# Nanobody mutations against a Myxococcales endonuclease domain-containing protein

Target, an endonuclease domain-containing protein from a Myxococcales bacterium: MTDNGSVSARNQLARHHLLLQRAAQHRANPTPAERQLWWLLRAKQQGAWFRRQHVVGEFIVDFVALTPRLVVEVDGSAHRTRATADARRDRWLARQGYRVLRVSNAEVLSSPQDVAALVRQALAP

Starting nanobody binder, numbered sequentially rather than by an antibody scheme: QVQLVESGGALVQPGGSLRLSCAASGFRASEYPTRWYRQAPGKEREWVAGMSKDPDSTSYEDSVKGRFTISRDDARNTVYLQMNSLKPEDTAVYYCNVFIYTLYWGQGTQVTVSS

In silico complex, binder last:
């Protein structure tokens, strides 16, 4: 019982809904590093509006500024499972015009102002 | 072309010292923050040290504080990691990186601390 197009569309919608649900869970339960980085990014503090735990394609990204197309990822994020922040995800995001800046948990927690400076520099033309 | 080339990795005994170099080309190291990472076998890559454009503004992961020092020679366009009091748990491939248009990584240099 398959209309191939209809079944495929329902499967994609179901996967998208699961991603949205998972993103909401991550927003509700940030890691300490995610909380610290959001505090630095929120309210256009670094020069762009960021969203957190945002669905882009089939991925949930930790932070994204949609207009300049900058993704900022915290390595060791709770939403990173076995996929990790590997080359497949980065290549897909790059094909969509996003640049991906990665920072570690330790970097964010130990040197938050240095991370803020990295983000400001990444946003500069 | 932006490139980073690490060198200086070696086999050393516990308590020994090494100085790693990250030679930069295609950009001025003084214009961008630079960072050192390491990856031990079977582990995730982890941040070790960072330096802002101001070479006096440096930061370190807790397990290396007081033992490792990041520095820069602007004339040679090279970033260094001085590693003292080396321990077996410092065994890893060490990478430097910079973010310009994207993250650029060197190919890494192996440090092995073993008796």
């Amino acid at each position: 019982m398959t209309d191939n197009g209809s079944v495929s569309a329902r499967n994609q919608l179901a996967r998208h809904h699961l991603l949205l649900q998972r993103a909401a869970q991550h927003r509700a339960n940030p890691t300490p590093a995610e909380r610290q980085l959001w505090w630095l990014l929120r309210a256009k503090q670094q020069g762009a509006w960021f969203r957190r735990q945002h669905v882009v394609g089939e991925f949930i990204v930790d932070f994204v500024a949609l207009t300049p197309r900058l993704v900022v990822e915290v390595d060791g994020s709770a939403h990173r499972t076995r996929a990790t922040a590997d080359a497949r995800r980065d290549r897909w995001l790059a094909r969509q015009g996003y640049r991906v800046l990665r920072v570690s948990n330790a970097e964010v927690l130990s040197s938050p102002q240095d991370v803020a400076a990295l983000v400001r520099q990444a946003l500069a033309p | 072309q932006v490139q980073l080339v690490e060198s200086g990795g070696a086999l050393v005994q516990p308590g020994g010292s090494l100085r790693l170099s990250c030679a930069a080309s295609g950009f001025r190291a003084s214009e961008y923050p630079t960072r050192w990472y390491r990856q031990a076998p079977g582990k995730e890559r982890e941040w070790v040290a960072g330096m802002s454009k101001d070479p006096d503004s440096t930061s370190y992961e807790d397990s290396v504080k007081g033992r490792f020092t990041i520095s820069r020679d602007d004339a040679r366009n090279t970033v260094y990691l001085q590693m003292n009091s080396l321990k077996p748990e410092d065994t890893a491939v060490y990478y430097c990186n910079v973010f310009i248009y994207t993250l650029y990584w060197g190919q890494g240099t192996q440090v092995t601390v073993s008796s």

Structures and outcomes here are computed, not measured, so read every binding effect as a prediction.

1. Q: Does L103Q, in the binder's CDR3, give the target a stronger partner than the starting design? A: Yes, a stronger partner is predicted. Leucine rests against target R102, whereas glutamine hydrogen-bonds to that residue's backbone, and binder F99 gains contact with target V100. A polar amide seems to suit the available backbone of this strand. The variant becomes the current lead.

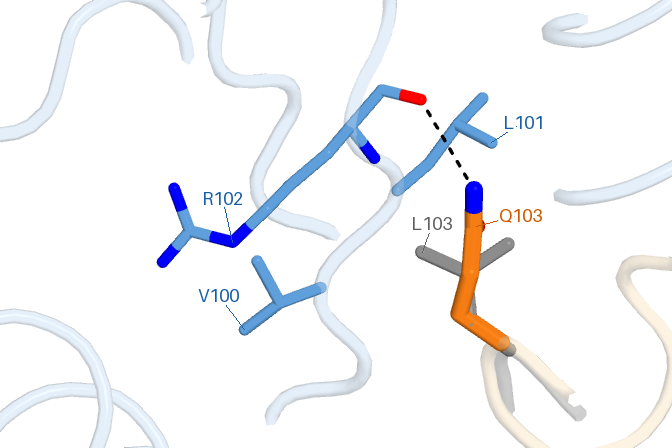
L103Q beside target V100, L101 and R102, with the old side chain gray, the new one orange and target residues blue. The close-ups each come from a single predicted structure, whose polar contacts are dashed; the text follows the consensus of the predictions, so the two can differ.

2. Q: If the current lead acquires Y32Q in CDR1, which way does binding move? A: Downward, by prediction. Tyrosine's packing against target Q121 gives way to a hydrogen bond. Binder F99 replaces binder E31 in making a backbone hydrogen bond to Q121 and leaves target V100, while binder E44 meets target R80. The ring's packing may be worth more than the new bond, though these shifts blur the cause. Y32 stays.

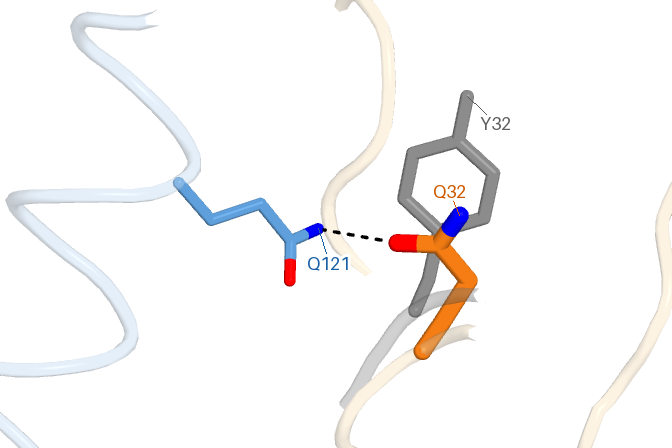
Y32Q beside target Q121.

3. Q: Is the Y101Q variant a stronger binder than the current lead? A: No, it is predicted to be equivalent. Either side chain at this CDR3 position only grazes target R99, so there is probably little to gain or lose. The mutation is not kept.

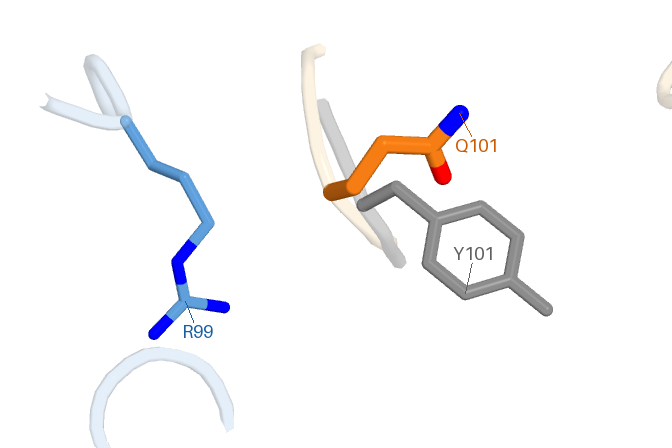
Y101Q beside target R99.

4. Q: Would the R35G variant bind better or worse than the current lead? A: Far worse, as modeled. Binder R35, in CDR1, forms a salt bridge with target E107, hydrogen-bonds to the backbone of target R102 and lies against target L118. Glycine has no side chain to do any of this, and the variant cannot be placed reliably on the target. R35 stays.

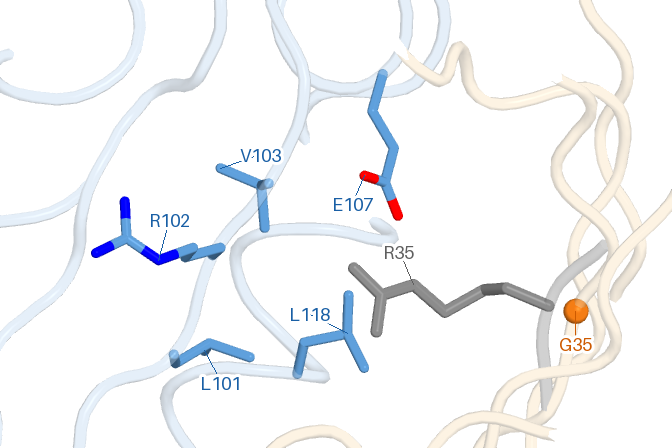
R35G laid onto the earlier design's pose, with target R102, E107 and L118.

5. Q: Does R35V damage binding to the target? A: It does; predicted binding suffers badly, and no dependable binding arrangement emerges. Valine offers a nonpolar surface but lacks the reach and charge that arginine brings to target R102 and E107. A small hydrophobic group appears insufficient, and the lead is unchanged.

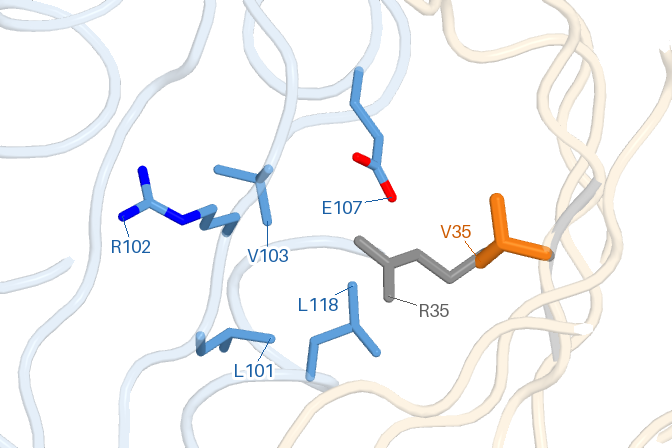
R35V overlaid on the earlier pose, with target R102, E107 and L118.

6. Q: How does the R35H variant compare with the current lead in affinity? A: It is predicted to fall far short, and its position on the target is uncertain. Histidine can hydrogen-bond, but it is shorter than arginine and mostly uncharged at neutral pH, so it probably cannot replace the salt bridge to target E107. The mutation is dropped.

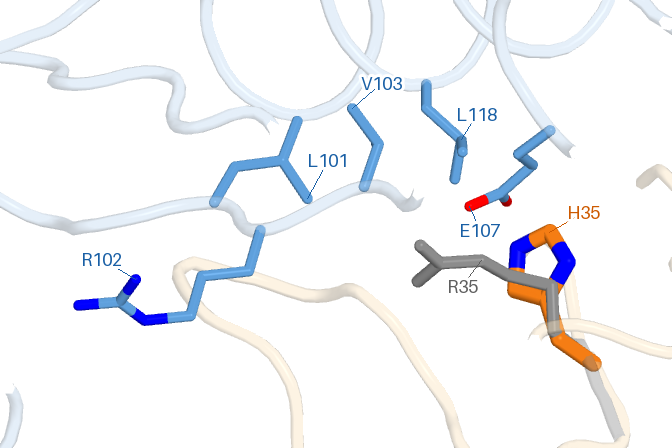
R35H overlaid on the earlier pose, with target R102, E107 and L118.

7. Q: Does R35I give the target a stronger partner than the current lead? A: No, a much weaker one is predicted, with no trustworthy placement. Isoleucine could in principle pack against target L118, but its side chain cannot make arginine's polar contacts, which likely matter more. The lead keeps R35.

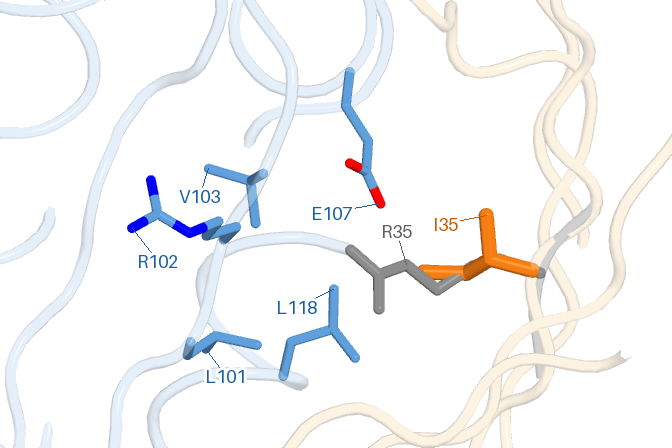
R35I overlaid on the earlier pose, with target R102, E107 and L118.

8. Q: If the current lead acquires S59E in CDR2, which way does binding move? A: Sharply downward, by prediction. The lead's serine hydrogen-bonds to target D114. Glutamate would put a longer, negatively charged side chain near that acidic residue, so repulsion or crowding is plausible, although the modeled complex is too uncertain to show either. S59 stays.

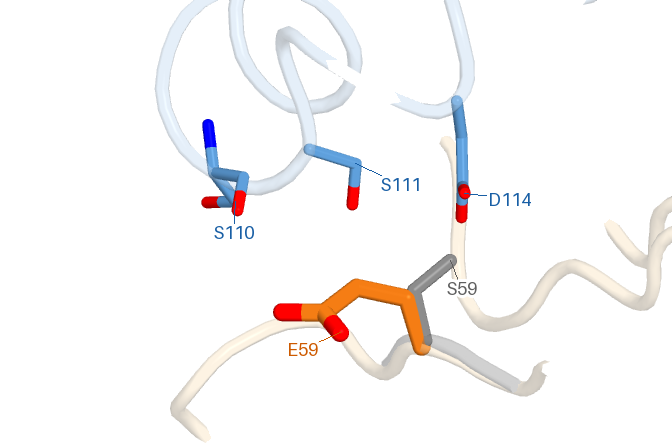
S59E beside target S110, S111 and D114.

9. Q: Is the F99M variant a stronger binder than the current lead? A: No, it is predicted to be far weaker. Binder F99, in CDR3, sits against target R99, V100, L101 and A122. Methionine is also hydrophobic, yet the variant finds no convincing fit. This largely nonpolar patch may need a broad, rigid ring rather than a flexible chain. The mutation is discarded.

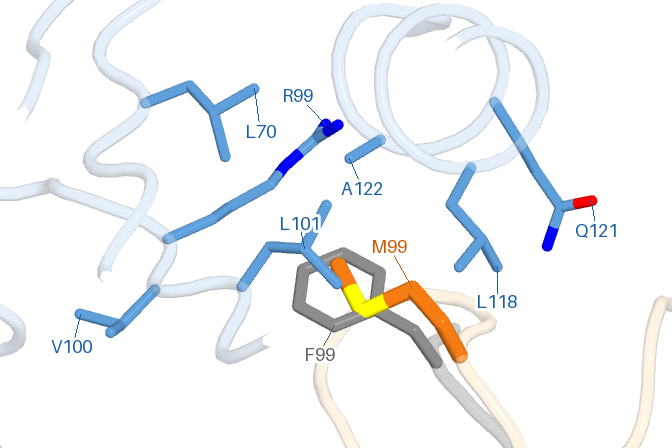
F99M among target residues including R99, V100, L101 and A122.

10. Q: Would the P33F variant bind better or worse than the current lead? A: Better, as modeled. Proline at this CDR1 position touches target L118 and Q121, while phenylalanine lies along D114, A117 and L118 of the same helix. The larger ring probably covers more of the helix surface, and the gain comes even though binder E31 loses its backbone hydrogen bond to target Q121. P33F joins L103Q in the lead.

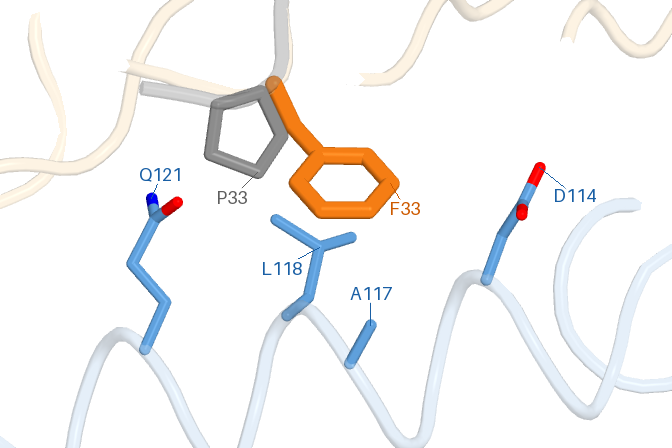
P33F beside target D114, A117, L118 and Q121.

11. Q: With F33 now in the binder, does R35I damage binding? A: It does; predicted binding again suffers badly, and no reliable complex results. The new ring apparently cannot compensate for losing arginine's bonds to target E107 and the R102 backbone. R35 remains.

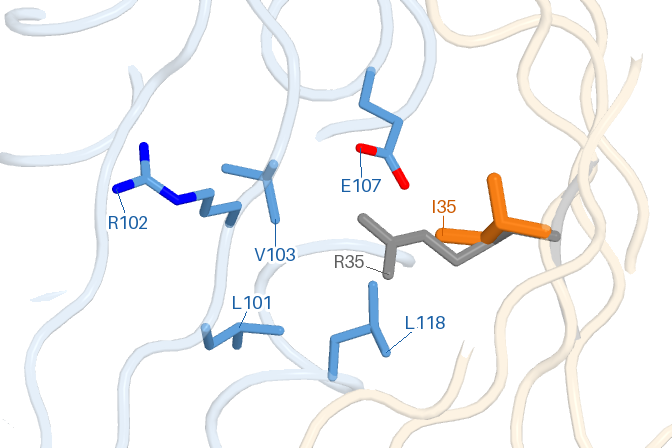
R35I laid onto the earlier design's pose, near target R102, E107 and L118.

12. Q: How does the Y101R variant compare with the current lead in affinity? A: Its predicted affinity matches the lead's closely. Arginine, like tyrosine and glutamine, merely brushes target R99, probably too lightly for the like charges to matter. The binder keeps Y101.

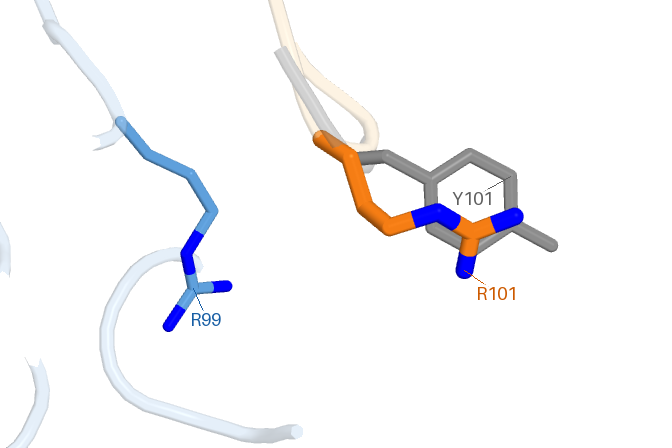
Y101R beside target R99.

13. Q: Does S52T, in CDR2, give the target a stronger partner than the current lead? A: Yes, a stronger partner is predicted. Serine has no consistent contact, and threonine only skims target D114, which hardly explains the gain. The effect may be indirect: binder E31 regains its backbone hydrogen bond to target Q121, and binder F33 trades contact with D114 for Q121. S52T is carried forward.

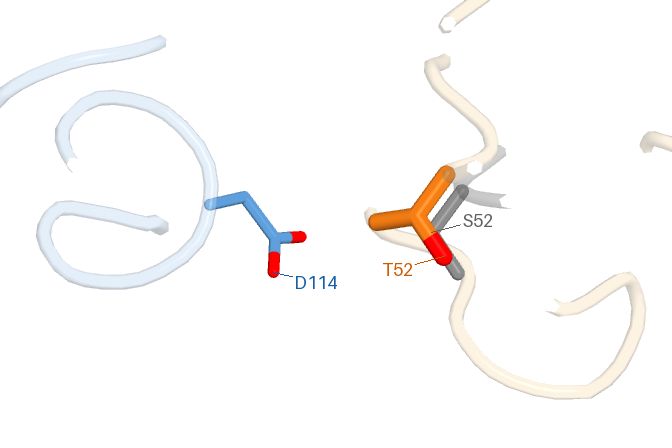
S52T beside target D114.

14. Q: If the current lead acquires F33V, which way does binding move? A: Downward, by prediction. Valine keeps contact with target L118 and makes a backbone hydrogen bond to Q121, but gives up the ring's packing against A117 and Q121. Elsewhere, target Q121 gains contact with binder Y32 and exchanges a backbone hydrogen bond from binder E31 for one from F99, while binder R35 adds packing against target E107. Like proline, valine seems too small to cover the helix as well as phenylalanine does. F33 stays.

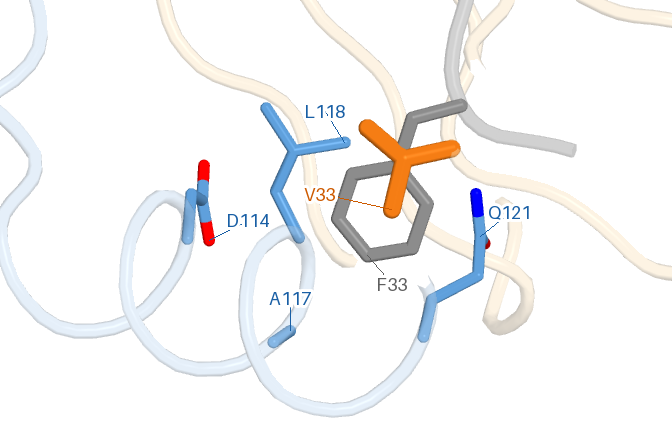
F33V beside target D114, A117, L118 and Q121.

15. Q: Is the F99L variant a stronger binder than the current lead? A: No, it is predicted to be far weaker. Leucine still touches target L101 and A122, and adds L118 and a backbone hydrogen bond to Q121, but loses V100. Binder Q103 settles against target R102, and binder E31 loses its bond to Q121. These exchanges do not clearly explain so large a drop, but alongside F99M the result suggests that the flat aromatic shape matters. F99 stays.

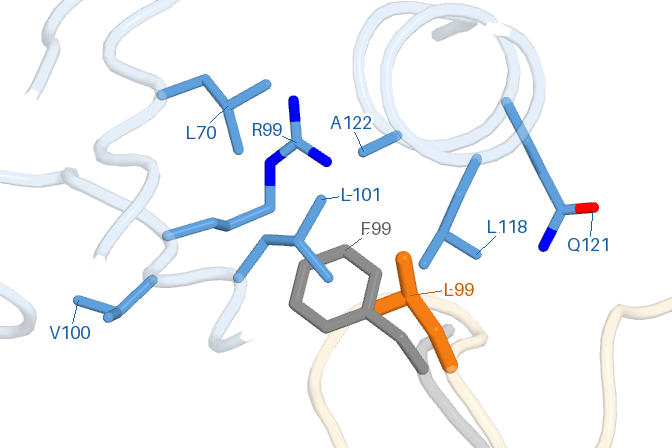
F99L among target residues including V100, L101, L118, Q121 and A122.

16. Q: Would the A29V variant bind better or worse than the current lead? A: Neither; modeled binding is about the same. This CDR1 position makes no lasting contact with the target as alanine or valine. Binder E31 loses its backbone hydrogen bond to target Q121, suggesting that this bond contributes little. The mutation is not kept.

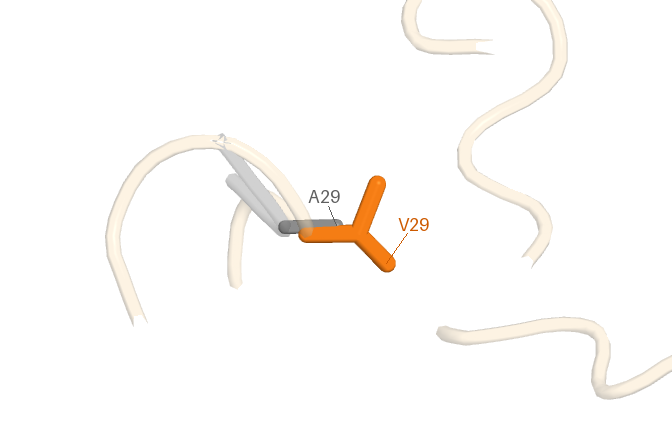
A29V, with no target residue close enough to be drawn.

The best design overall carries P33F, S52T and L103Q. It is predicted to bind far better than the starting design, with moderate confidence in the modeled interface.

Final sequence: QVQLVESGGALVQPGGSLRLSCAASGFRASEYFTRWYRQAPGKEREWVAGMTKDPDSTSYEDSVKGRFTISRDDARNTVYLQMNSLKPEDTAVYYCNVFIYTQYWGQGTQVTVSS

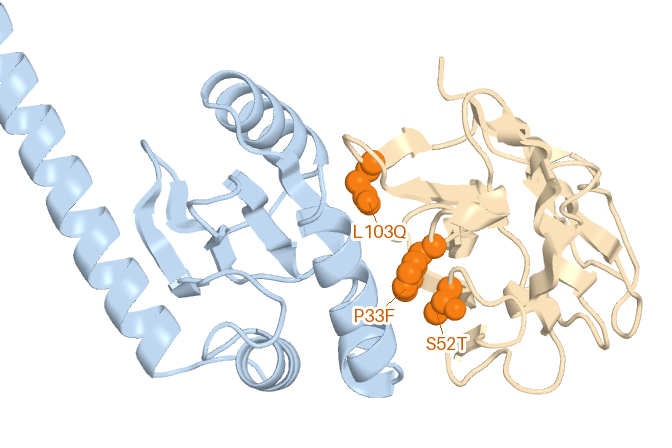
The whole final complex, with the target pale blue, the binder pale orange and side chains that differ from the start as orange spheres.

The predictions favor a binder that engages both the target strand around V100 to R102 and the neighboring helices. At binder position 35 they favor arginine, whose long, charged side chain reaches target E107 and the R102 backbone. At 99 they favor phenylalanine against target V100, L101 and A122, and at 33 another phenylalanine along target A117, L118 and Q121. Neutral polar side chains suit the supporting positions: serine at 59 near target S111 and D114, threonine at 52, and glutamine at 103, although its hydrogen bond does not persist in the final model. Binder framework residues Y37 and W47 also contact target E107, but no variant tests them.

The predictions argue against glycine, valine, isoleucine or histidine at binder position 35, glutamate at 59, and the nonaromatic replacements tried at 32, 33 and 99. The mutations tried at 29 and 101, where the binder has little or no contact with the target, leave expected binding about the same.